Client: A phenylalanine on a loop of Blc, a bacterial outer membrane lipoprotein, lies surrounded by side chains from my minibinder.

The target sequence is MKLIRQFMLFSLSLMLLGCTGMPDTVKPVTGFDLDRYLGKWYEVARLDHSFERGLDNVSATYSMNDDGSVKVLNRGWDTEDKEWSEAIGKAKFVEAQDIAHLKVSFFGPFYGSYVVYYLEEDYSVALVSGYNSDYFWILSRTPTIESQKLEQYVEVAKNAGFDTASLIYLTMTKRKPINV

The starting binder is EKTYEIYSFKEDDDEYKVAIVIIKDGEIEEIIFIRLKKRKDGTWKVRVFYEKVKPGGKEKKYKVKILYDNDDYFYLELYDDNDNYVVSFIVDK

Backbone model:
Amino acid sequence: MKLIRQFMLFSLSLMLLGCTGMPDTVKPVTGFDLDRYLGKWYEVARLDHSFERGLDNVSATYSMNDDGSVKVLNRGWDTEDKEWSEAIGKAKFVEAQDIAHLKVSFFGPFYGSYVVYYLEEDYSVALVSGYNSDYFWILSRTPTIESQKLEQYVEVAKNAGFDTASLIYLTMTKRKPINV
Amino acid sequence: EKTYEIYSFKEDDDEYKVAIVIIKDGEIEEIIFIRLKKRKDGTWKVRVFYEKVKPGGKEKKYKVKILYDNDDYFYLELYDDNDNYVVSFIVDK
């Protein structure tokens, strides 16, 4: 017999709504300046997961909501449906605002961890972890990263314990622009 | 042996979101997210997402059927990788 319960009850699942952990091998960047992190980031590489499966030309744009939280606008080209996919989420700091440990939600009270554990001094490239080692992204201000630098970032991720052999690398070309 | 907690969220008249938390032995086993988004032609697009609760876990490709869609609610069914019925639920509009 299957129990069906459609309700906002306090339950074990609500205790996990703030899953804000990270792999033991990463630490969030300190001295983090959110204002410098805002704006558009291109996804250069990811570990595959259902939320982004089959997407290319992926980007994330961060801006401030009126309530002080961070608006997250994710866009990607859905290669199966041949159309742009868009998702809007909300991010908040887990710790102090100068520690790059955030939580992001796209589904009501369900939050996932967002940890910047490597950030270039000029905020040009960021390596981001989710709450475990299955979730990892390389983000860049530019659509591509020079291959020697990219190899160095991949080595950083490998040393942090991510399965870099499984990385999906993205190219940002040859797609119909959104709403054009 | 499994229990299901189902949470639904109305974003607007053209978008509904669902979270299905699958619990076994008092622990969260799996979390499935569903987005229902109305197309321009009035049909509904369904997307199903799988949260890997434990690192290295195998993703399962669940499917959702809209069995009934009226002004008041959706009647939905969840199916597993092998097209076996899992659970039915209602999403109020």

How do they meet?

Consultant: That residue is the target's Phe110, which forms a hydrophobic patch with Phe107 and Phe51. The binder's strands cover it, with salt bridges and backbone hydrogen bonds alongside. Every structure and outcome here is computed, and none has been confirmed by experiment.

Client: What does Phe33→Met + Val87→Ala do to the binder?

Consultant: The modelled interaction gets weaker. Met33 still meets the target's Phe51, Phe107 and Phe110, but without a ring to set against theirs. Ala87 loses valine's packing on target Ile4, and binder Ile90 loses its backbone hydrogen bond to target Gln6. Either substitution could be responsible, and neither is kept.

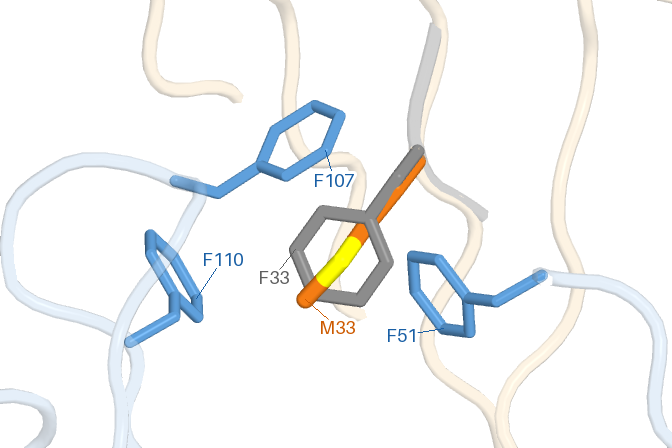
Phe33→Met beside target Phe51, Phe107 and Phe110, with the old side chain gray, the new one orange and target residues blue. In every panel, a dashed line is a polar contact in that particular model; the text counts only contacts that most of the models share.

Client: And Val18→Tyr + Ile90→Ser?

Consultant: Predicted strength is about the same, so the start remains the working design. Tyr18 only grazes target Phe107, as valine does, and Ser90 gives up the bond to target Gln6. Binder Arg39 gains salt bridges to target Asp81 and Glu83, perhaps offsetting packing lost elsewhere.

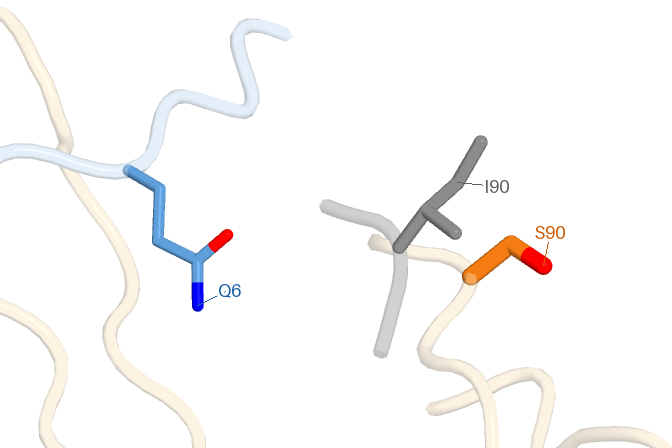
Ile90→Ser near target Gln6.

Client: How does Phe9→Trp + Ile31→Tyr fare?

Consultant: It strengthens the modelled interaction and becomes the working design. On the first strand, Phe9 lies against target Gly108, Pro109 and Phe110; the larger tryptophan trades Pro109 for Leu9 and Phe107. On the third, Ile31 makes no lasting contact, whereas tyrosine reaches target Phe110. Binder Lys52 also gains a salt bridge to target Asp134. More aromatic surface plausibly suits this patch, though the credit belongs to the pair.

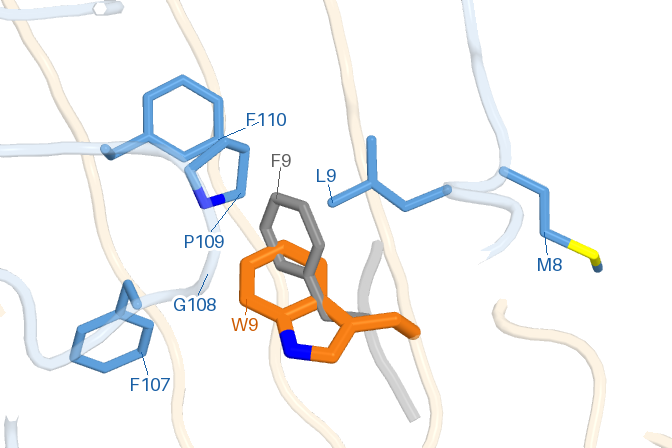
Phe9→Trp with target Leu9 and the loop from Phe107 to Phe110.

Client: What about Asp92→Glu?

Consultant: The modelled interaction holds level, and this candidate is set aside. Near the binder's C-terminus, aspartate rests against target Met8, while the longer glutamate only brushes it. That contact seems to contribute little.

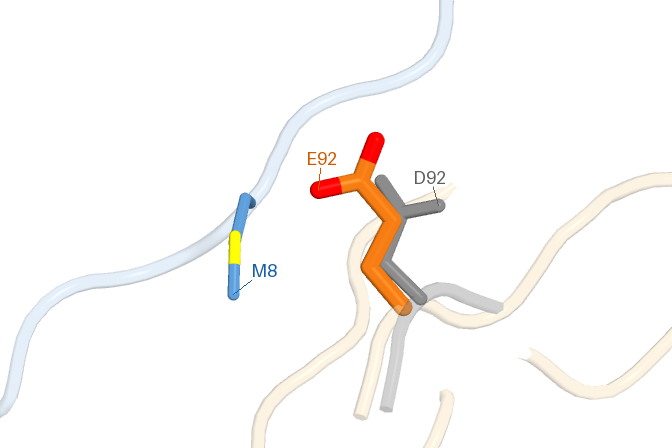
Asp92→Glu near target Met8.

Client: Suppose the binder takes Lys2→Ile + Asp14→Asn.

Consultant: There is no real change in the prediction, so neither is carried forward. Both are loop positions. Ile2 keeps the backbone hydrogen bond to target Leu3 and adds one to Met1, and such bonds need no particular side chain. Residue 14 has no persistent target contact, charged or neutral.

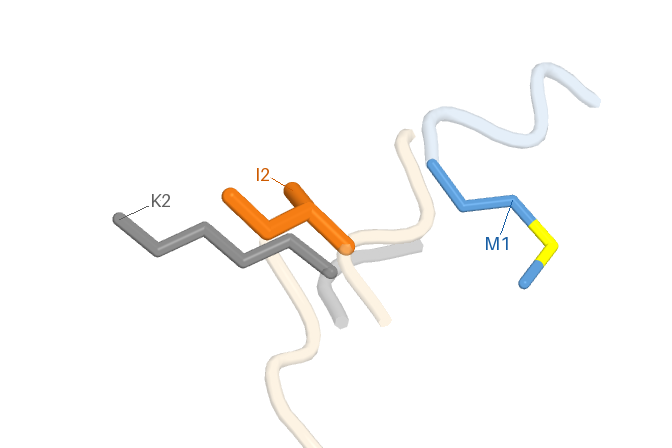
Lys2→Ile near target Met1.

Client: And Lys2→Glu + Ala19→Trp?

Consultant: The modelled interaction becomes much weaker, and both are dropped. Glu2 loses the backbone bond to target Leu3. On the second strand, Ala19 sits against target Phe110; tryptophan touches Pro109 as well, but binder Val21 loses its own contact with Phe110. Crowding is a reasonable inference, although the charge reversal may share the blame.

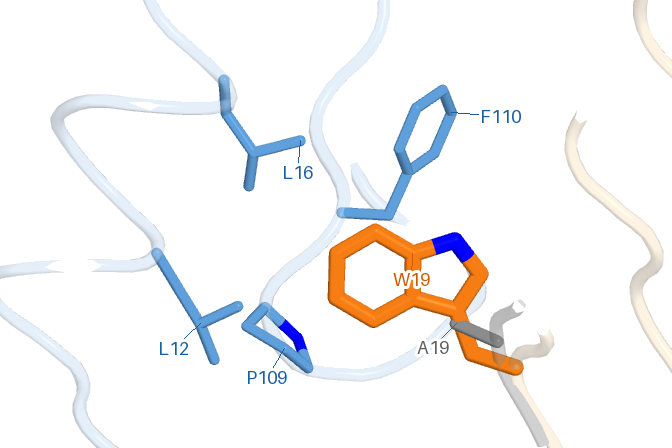
Ala19→Trp with target Leu12, Leu16, Pro109 and Phe110.

Client: What happens with Lys17→Leu?

Consultant: Predicted binding weakens, so lysine stays. Binder Lys17 lays its hydrocarbon stem on target Phe107 and hydrogen-bonds to the backbone of Phe106. Leucine keeps the packing but has no donor on its side chain, which probably explains the loss. The salt bridge from binder Lys52 to target Asp134 also disappears.

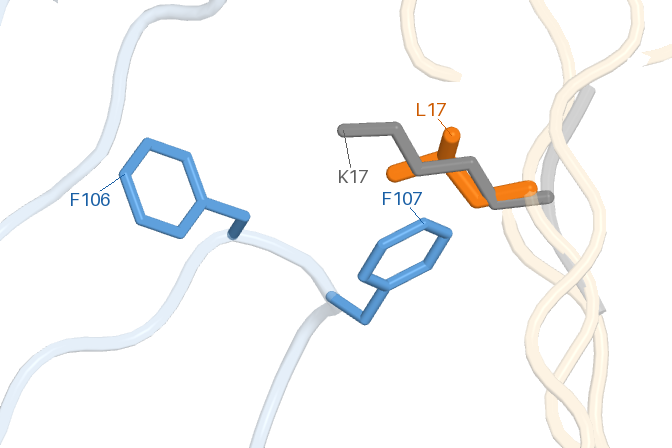
Lys17→Leu beside target Phe106 and Phe107.

Client: How about Val87→Leu?

Consultant: The modelled interaction is essentially unchanged, and valine remains. Both side chains pack on target Ile4 from the seventh strand. Binder Ile6 now joins them, but the extra hydrophobic contact brings no evident benefit.

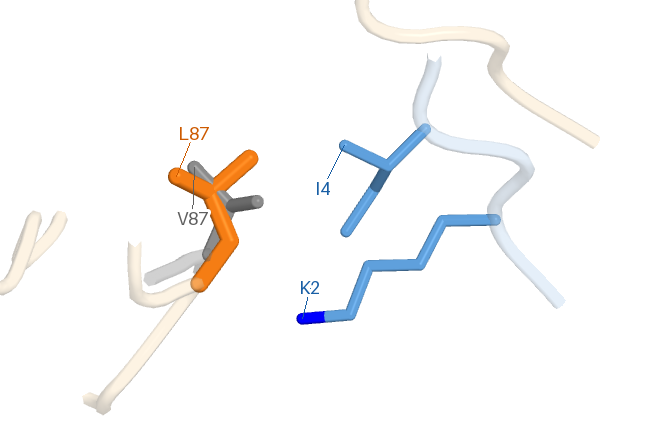
Val87→Leu near target Lys2 and Ile4.

Client: And Arg35→His?

Consultant: Modelled strength stays much as it is, so the working design keeps arginine. From the third strand, Arg35 only skims target Glu86 and Phe107, while histidine settles against Phe107. Adding a ring at this edge of the patch is apparently not enough.

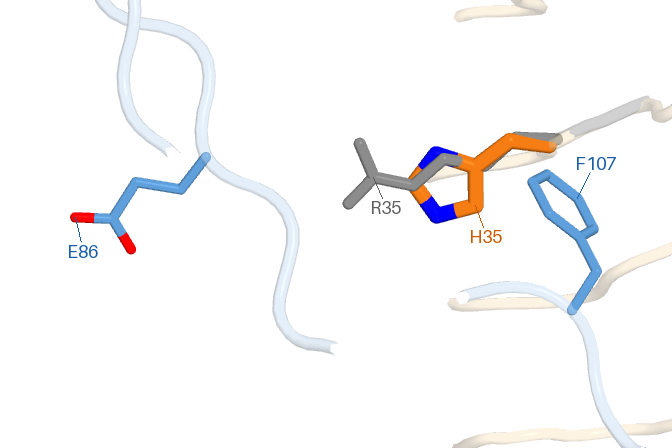
Arg35→His beside target Glu86 and Phe107.

Client: What comes of Ala19→Tyr + Phe33→Ile?

Consultant: A far weaker modelled interaction, and the candidate is discarded. In the working design both residues touch target Phe110, and Phe33 also meets Phe51 and Phe107. With the substitutions, the binder cannot be placed reliably, so there are no new contacts to interpret. Added bulk at 19, the missing ring at 33, or both could be at fault.

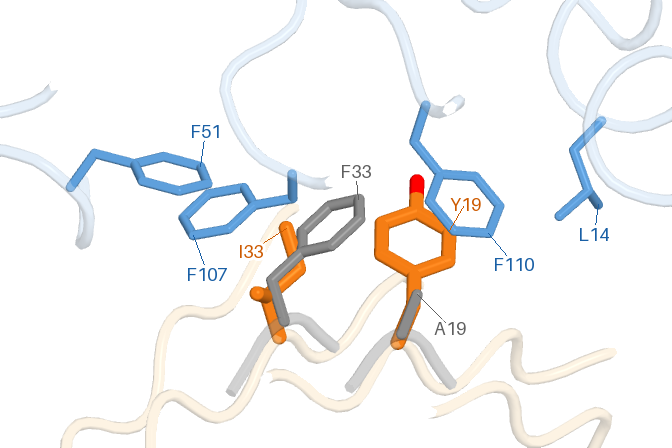
Phe33→Ile + Ala19→Tyr with target Leu14, Phe51, Phe107 and Phe110.

Client: What does Ala19→Leu do alone?

Consultant: It weakens the modelled interaction and is not retained. Leucine packs on target Pro109 instead of Phe110, and binder Val21 again loses Phe110. Together with the tryptophan and tyrosine candidates, this suggests that alanine's small size lets the target's ring lie close to the sheet.

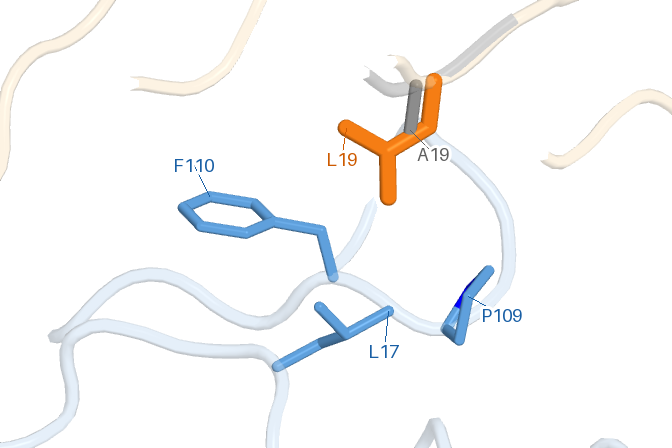
Ala19→Leu with target Leu17, Pro109 and Phe110.

Client: And Trp9→Gln?

Consultant: Predicted binding falls sharply, so tryptophan stays. Of its target partners Leu9, Phe107, Gly108 and Phe110, glutamine keeps only Phe107. The binder shifts, and its Phe49 comes off that same residue. A flexible polar side chain seems a poor replacement for a broad ring here, though this does not reveal how much tryptophan adds over phenylalanine.

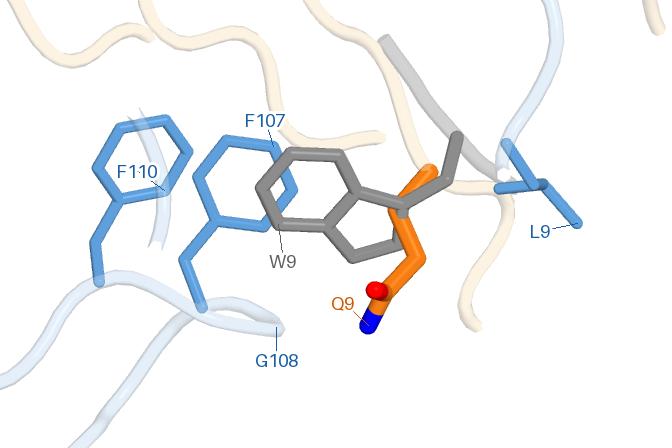
Trp9→Gln with target Leu9, Phe107, Gly108 and Phe110.

Client: What is the effect of Glu51→Met?

Consultant: The modelled interaction gets stronger, and this candidate becomes the working design. On the binder's fourth strand, glutamate packs on target Tyr131 and hydrogen-bonds to it. Methionine gives up the bond, keeps the packing and reaches target Phe51. Next door, binder Tyr50 gains packing on target Ser50 and a hydrogen bond to Arg53. An uncharged, adaptable side chain probably fits among aromatic rings better than a carboxylate, which is costly to strip of water.

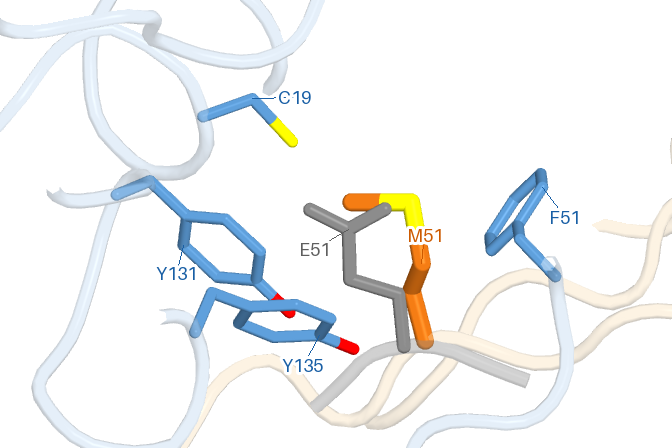
Glu51→Met with target Cys19, Phe51, Tyr131 and Tyr135.

Client: How does Tyr4→Leu compare?

Consultant: It makes no appreciable difference to the modelled interaction and is left out. Binder Tyr4 has no stable contact in the working design, whereas leucine packs on target Lys2 and forms backbone hydrogen bonds with Leu3 and Arg5. Binder Tyr50, however, loses its newly gained contacts, so the effects may cancel.

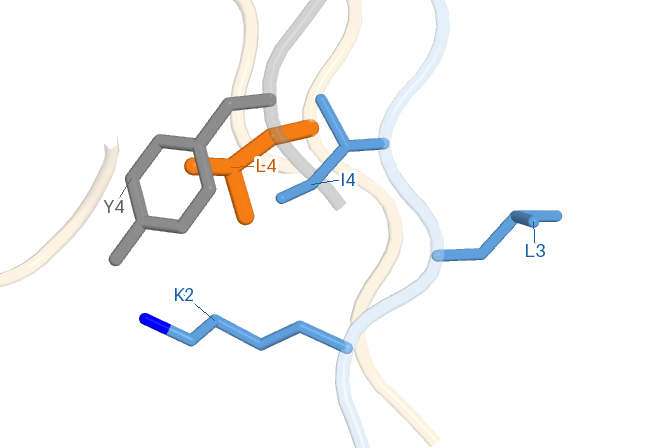
Tyr4→Leu beside target Lys2, Leu3 and Ile4.

Client: And Glu5→Ala + Arg47→Ile?

Consultant: The modelled interaction comes out weaker, and both are dropped. Binder Glu5 packs on target Phe7, and Arg47 forms a salt bridge with target Asp78; neither replacement holds a contact. Binder Tyr7 also leaves target Phe7, and Tyr50 loses its recent gains. Lost packing and lost charge pairing are both plausible causes, and this candidate cannot separate them.

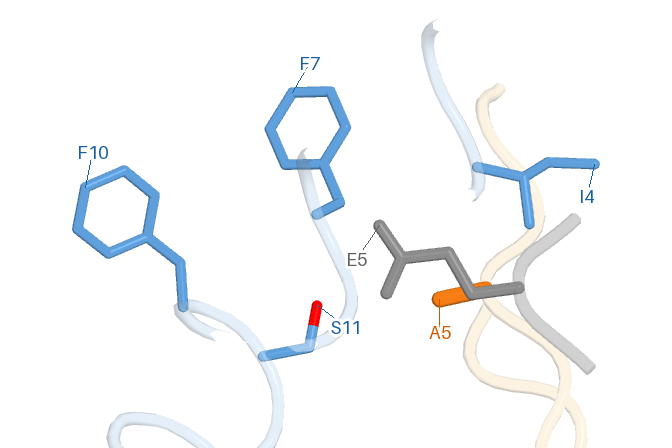
Glu5→Ala near target Ile4, Phe7, Phe10 and Ser11.

Client: Which design is best overall?

Consultant: The one carrying Phe9→Trp + Ile31→Tyr + Glu51→Met. Its modelled interaction is far stronger than the starting binder's, and the interface is predicted with confidence.

Its sequence is EKTYEIYSWKEDDDEYKVAIVIIKDGEIEEYIFIRLKKRKDGTWKVRVFYMKVKPGGKEKKYKVKILYDNDDYFYLELYDDNDNYVVSFIVDK

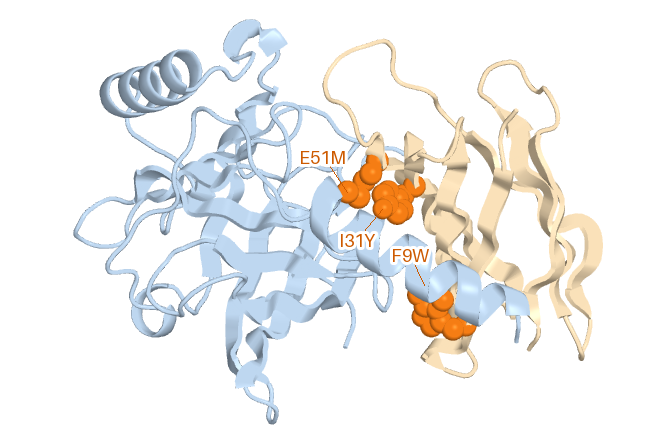
The final complex, with the target pale blue, the binder pale orange and the side chains that differ from the start as orange spheres.

Client: So what does this target want from a binder?

Consultant: The predictions favor close hydrophobic cover for the target's Phe51, Phe107 and Phe110. On the binder, that means a large aromatic at 9, methionine rather than glutamate at 51, and a small residue at 19 that leaves room for Phe110 to meet Val21. Rings at 31 and 33 appear useful too, though each is only changed alongside another position.

Around that patch, they favor a side chain at 17 that can both pack and donate a hydrogen bond. The best design also retains Lys45, Arg47 and Lys52 opposite the target's acidic residues, and backbone hydrogen bonds to its Tyr131, Asn132 and Asp134. Extra contacts with the target's N-terminus bring little predicted gain. The things to avoid are bulk at 19, a polar replacement for the ring at 9, and a purely hydrophobic side chain at 17.